A nanobody against a PRELI domain protein from Styela clava

The target is the mitochondrial-like PRELI domain-containing protein 1 of the sea squirt Styela clava, possibly just one domain of it, and the binder is a 120-residue nanobody.

Target sequence: MVKYESFSHVFSYAWEHVVTCFWKKYPNENSTHVLSEDVLDRKLLDENRLYTKRIIGKTNPLPKWGTTIFPSNMTKIAHVLEESIVDLQHKTMVSYTWNISYVTLMSIKEKIQLTANTSETTDCKKEGWADSSATGLRRVLRKFGITRWKSNAQKAVTGYEKVLANFDQRPKVETPISVEVKHLHIPKLSDNTIETIKDAKDKAKTKAIDLAALAAAKKAAKKPQNIS

Starting nanobody sequence: QVQLVESGGGLVQAGGSLRLSCAASGSTFGFVLMGWYRQAPGKQREVVATSFLGGPIAYADSVKGRFTISRDNDKNTVDLQMNNLKPEDTADYYCRAARIDGGGDLLEYWGQGTQVTVSS

The site on the target combines a helix bearing W15, E16, V19 and W23 with neighboring strands and loops. These supply nonpolar side chains, such as L44, L50, V86 and L88, alongside polar and charged ones, such as E47, N48 and K91.

All structures and binding outcomes here are computed, not measured. Numbering runs sequentially along each chain and follows no antibody scheme. Each mutant carries one or more swaps in the working design, meaning the best nanobody so far.

If F to Y at position 52, in CDR2, is built into the nanobody, the target is predicted to find it a far looser partner. The binder's F52 rests against the target's L44, N48, R49, L50 and L88, whereas the mutant has no reliable bound position. Tyrosine adds only a hydroxyl, which may be costly to fit or bury among leucines.

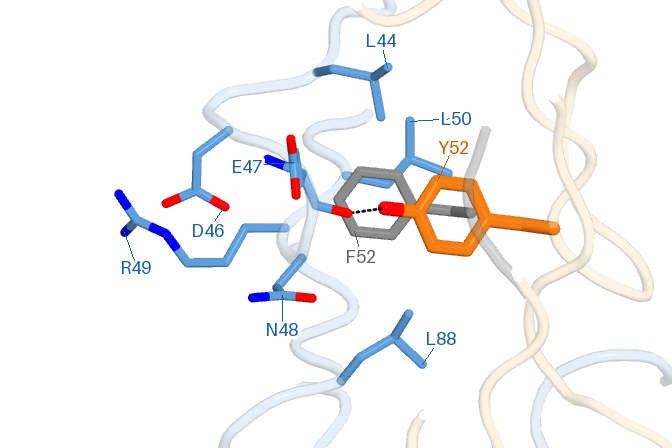
F to Y at position 52, old side chain gray and new one orange, with target residues including L44, N48, L50 and L88 in blue. Dashes in these pictures mark polar contacts in a single prediction; only those that persist from model to model count as bonds in the text.

The predicted affinity conferred by T to Y at position 50, G to L at position 54 and P to L at position 56 trails that of the working design by far. Within CDR2, Y50 keeps the contact with target L44 and adds packing and a backbone hydrogen bond at target E47. L54 trades a light touch on target T20 and W23 for one on I227, and L56 loses target R42. The pose shifts, bringing binder L106 onto target Q89 and binder F52 off target R49. The added bulk may disturb how the loop sits, but no single swap can be blamed.

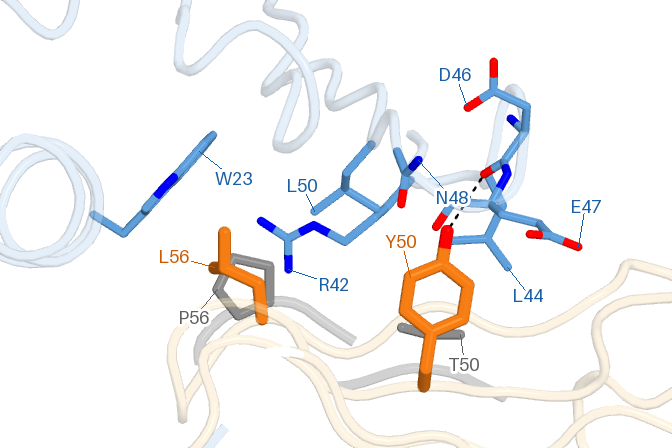
P to L at position 56 and T to Y at position 50, with target W23, R42, L44, E47 and L50.

Following F to E at position 52, R to N at position 96 and I to D at position 100, the complex shows severely impaired binding in the prediction. In CDR3, R96 normally hydrogen-bonds to target N48 and the backbone of E47, while I100 lies against target W15, E16 and K91. The mutant cannot be placed with confidence. Putting carboxylates where nonpolar side chains pack is a plausible cause, though the effects are not separable.

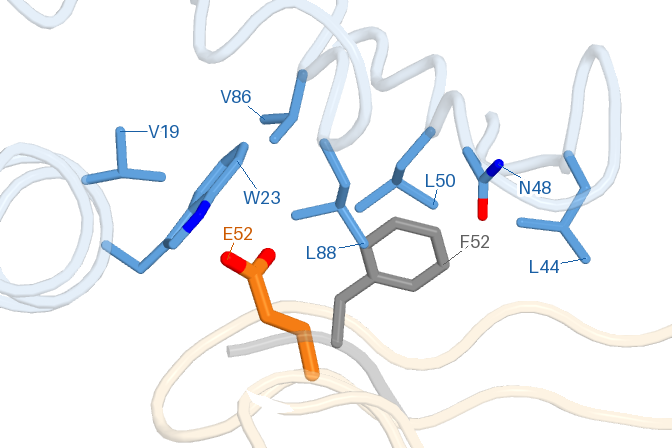
F to E at position 52, overlaid on the earlier pose, near target L44, L50, V86 and L88.

For F to L at position 52, modelled binding shows a large loss relative to the working design. No dependable pose replaces the ring's contacts around target L44, L50 and L88. Leucine is nonpolar but smaller and branched, which suggests that hydrophobicity alone is insufficient here.

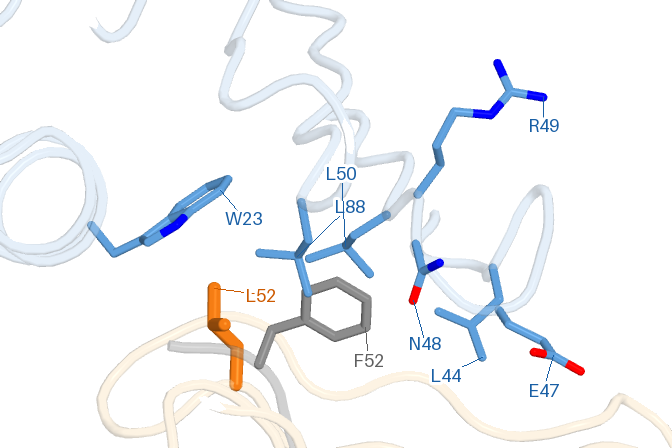
F to L at position 52, set on the earlier pose, with target L44, N48, R49, L50 and L88.

If R to Y at position 96 is introduced, the target is expected to find the nanobody a much looser partner. Arginine's flexible chain delivers hydrogen-bond donors to the target's E47 backbone and N48. A rigid, neutral phenol probably cannot reproduce that arrangement, and the mutant's placement is uncertain.

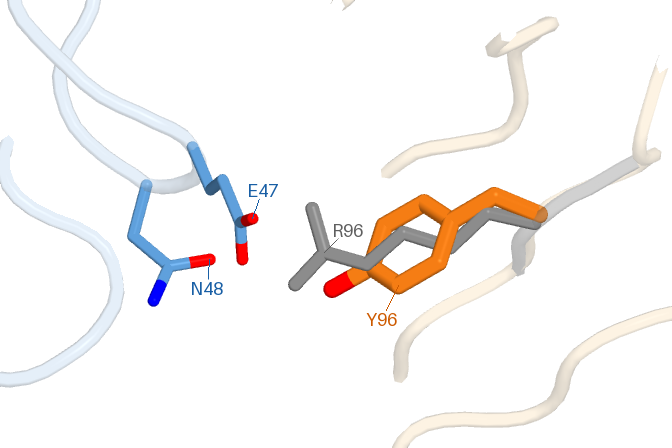
R to Y at position 96, overlaid on the earlier pose, beside target E47 and N48.

The computed affinity conferred by F to M at position 52 falls far short of the working design's. Methionine can adapt to many nonpolar pockets, yet no convincing complex emerges. The target's L44, L50 and L88 seem to suit a broad, flat ring better than a flexible chain.

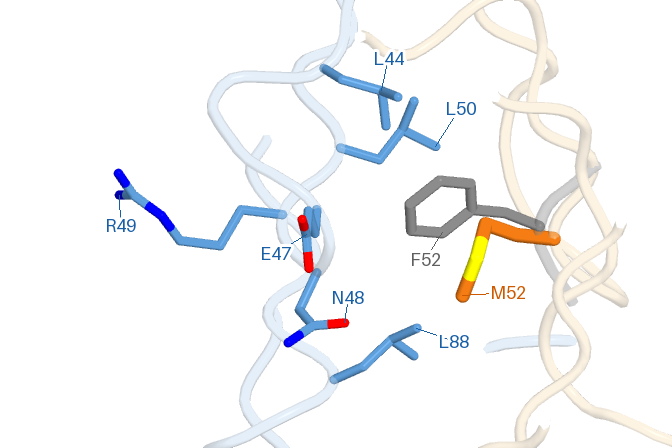
F to M at position 52, placed on the earlier pose, among target L44, N48, L50 and L88.

Following D to N at position 105, in CDR3, the complex shows improved predicted binding. The binder's D105 only grazes target K91, and N105 has no consistent partner on the target, so the contacts do not explain the gain. Removing a negative charge while keeping nearly the same shape might act indirectly on the loop. This mutant becomes the working design.

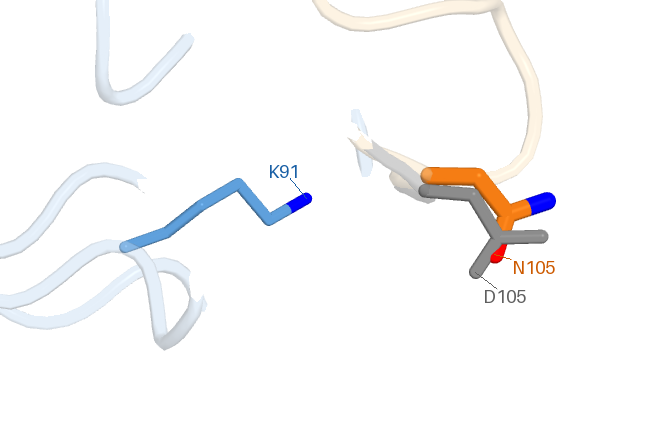
D to N at position 105, with target K91.

With R to H at position 96, the computed result is a heavy loss of binding relative to the new working design. The mutant has no trustworthy pose. Histidine is shorter than arginine and mostly neutral, so, like tyrosine, it may fail to supply the hydrogen bonds to target N48 and the E47 backbone.

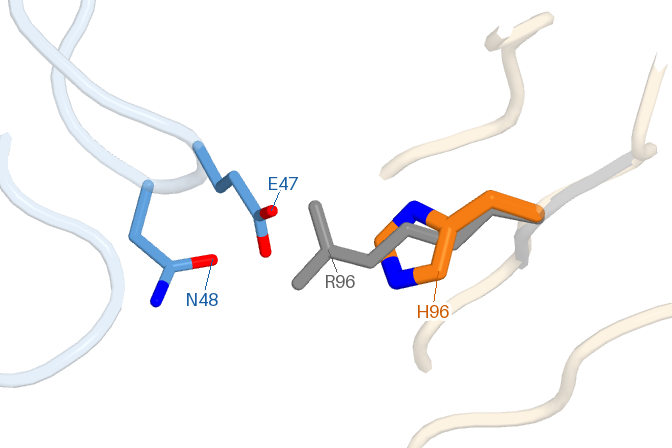
R to H at position 96, superimposed on the earlier pose, with target E47 and N48.

If L to A at position 33, L to F at position 53 and G to L at position 104 are made together, the target is predicted to find the nanobody a tighter partner. In the working design, L53 of CDR2 meets target W15, E16 and V19. F53 keeps these and extends to target V86 and L88. In CDR3, where G104 only brushes target K91, L104 hydrogen-bonds to it through its own backbone and lies against target A116 and T118. In CDR1, A33 gives up most of leucine's contact with target L88. Broader packing at positions 53 and 104 plausibly accounts for the gain, although no swap is tested alone. All three are carried forward.

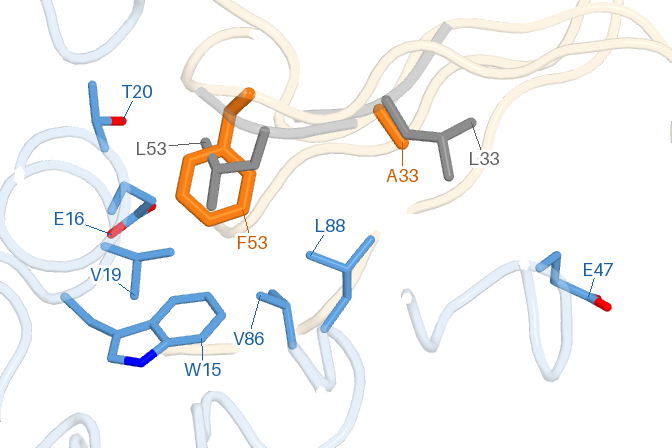
L to F at position 53 and L to A at position 33, with target W15, E16, V19, V86 and L88.

The modelled affinity conferred by G to Y at position 30, P to K at position 56 and L to W at position 106 lags far behind the working design's. Beforehand, binder G30 makes no lasting contact, P56 sits against target W23, R42 and L50, and binder L106 meets target N48, L88 and Q89. Afterwards, no pose is reliable. Lysine may be repelled by target R42, or tryptophan may be too large, but the cause is unresolved.

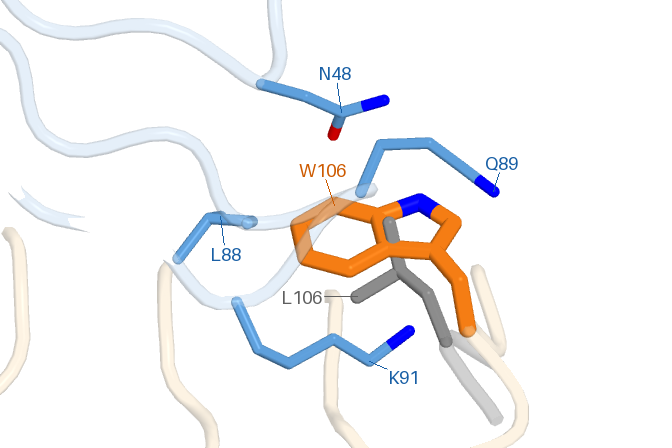
L to W at position 106, overlaid on the earlier pose, with target N48, L88, Q89 and K91.

Following F to L at position 52, now next to the binder's F53, predicted binding is again badly impaired. F52 here contacts target L44, N48, L50, V86 and L88, and the mutant cannot be positioned with any certainty. The neighboring phenylalanine apparently cannot make up for the missing ring.

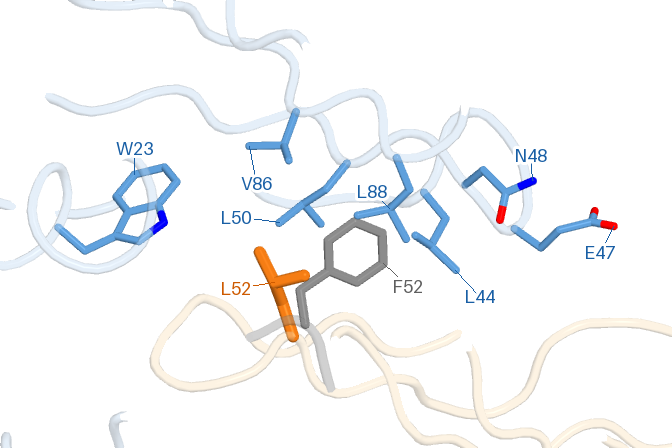
F to L at position 52, set on the earlier pose, with target L44, N48, L50, V86 and L88.

For G to R at position 30, F to Y at position 31 and N to G at position 105, predicted binding is roughly on a par with the working design. Neither CDR1 position engages the target steadily before or after, and G105 loses a faint touch on target K91. Binder F52 also leaves target N48, and binder L104 leaves target A116 and T118, so those contacts may be dispensable. The swaps are not kept.

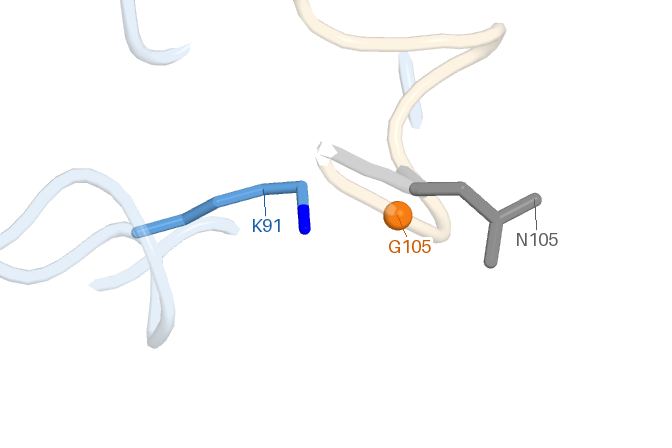
N to G at position 105, with target K91.

If F to Q at position 52, F to Q at position 53 and G to P at position 54 are combined, the target is expected to find the nanobody a far looser partner. The phenylalanines span the target's nonpolar surface from L44 to V19, while binder G54 skims target T20 and W23. The mutant has no credible pose. Polar amides probably suit this surface poorly, and proline may also distort the loop.

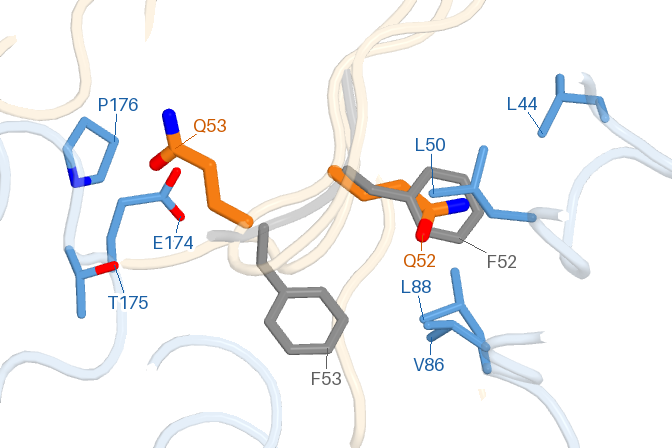
F to Q at positions 52 and 53, overlaid on the earlier pose, with target residues including L44, L50, V86 and L88.

The predicted affinity conferred by F to Y at position 53 trails that of the working design. F53 rests on target W15, E16, V19, V86 and L88, but Y53 merely grazes target T20. Binder V32 gains target E16, while binder F52 loses target N48 and V86 and binder L106 loses target N48. The hydroxyl seems to keep the ring out of its largely nonpolar seat.

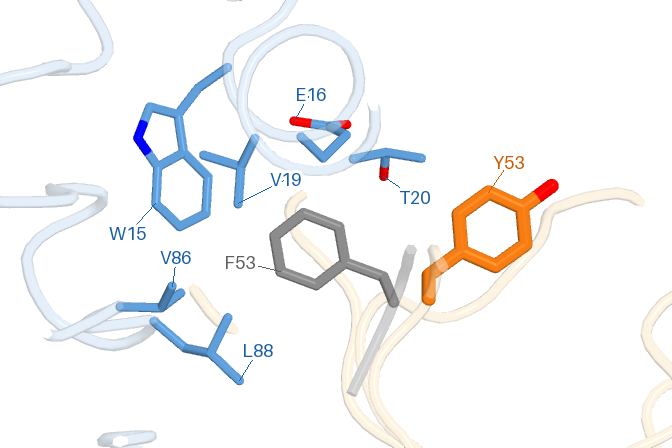
F to Y at position 53, with target W15, E16, V19, T20, V86 and L88.

Following V to L at position 32, P to I at position 56 and I to Y at position 100, the modelled complex shows greatly impaired binding. Position 32 switches from target L88 to E16, and I56 keeps proline's partners. Y100 retains target E16 and K91 and hydrogen-bonds to the target's L88 backbone, but loses W15. Binder F52 also loses target N48 and V86, and binder L104 its hydrogen bond to target K91. The larger side chains may together unsettle more than the new bond repays.

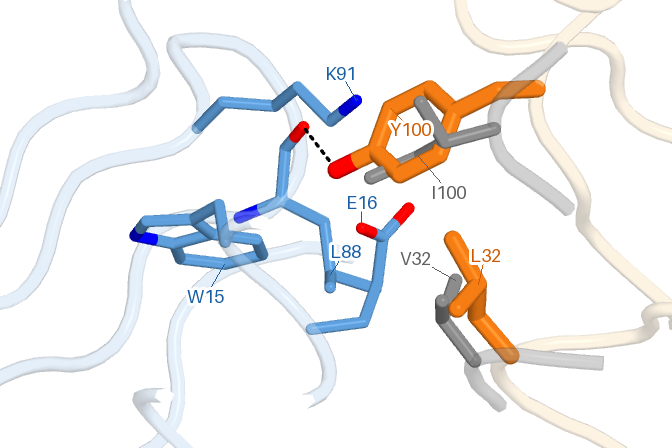
I to Y at position 100 and V to L at position 32, with target W15, E16, L88 and K91.

With A to M at position 33, computed binding is about level with the working design, which stays as it is. Alanine lightly touches target L88, and methionine only brushes E47 and L88, suggesting that extra length offers little here. Binder F52, R96 and L106 lose packing against target N48, E47 and Q89, respectively, at no clear cost.

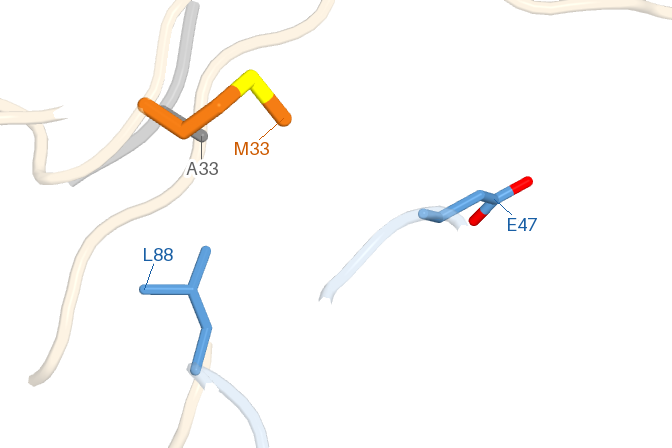
A to M at position 33, with target E47 and L88.

The best design overall carries L to A at position 33, L to F at position 53, G to L at position 104 and D to N at position 105. It is predicted to bind far better than the starting nanobody, with a confidently modelled interface.

Final sequence: QVQLVESGGGLVQAGGSLRLSCAASGSTFGFVAMGWYRQAPGKQREVVATSFFGGPIAYADSVKGRFTISRDNDKNTVDLQMNNLKPEDTADYYCRAARIDGGLNLLEYWGQGTQVTVSS

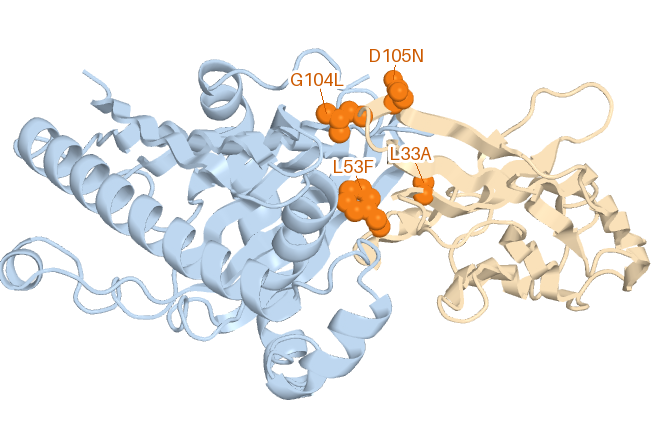
The whole final complex, with the target pale blue, the binder pale orange and side chains that differ from the start as orange spheres.

The predictions favor a binder built around phenylalanines at positions 52 and 53. F52 covers target L44 and L50, F53 covers target W15 and V19, and both reach target V86 and L88. They also favor arginine at position 96, hydrogen-bonded to the target's E47 and N48. Around this core, the binder's V32, P56, I100, L104 and L106 provide nonpolar packing, though swaps at these positions come only in combination. Neutral asparagine is preferred to aspartate at position 105, while positions 30, 31 and 33 appear more tolerant.

The predictions argue against adding a hydroxyl to either central ring, replacing F52 with leucine or methionine, or replacing R96 with tyrosine or histidine. They also disfavor the combinations that put polar side chains in the core or add bulk at position 56 and other contact positions, even when a new hydrogen bond appears.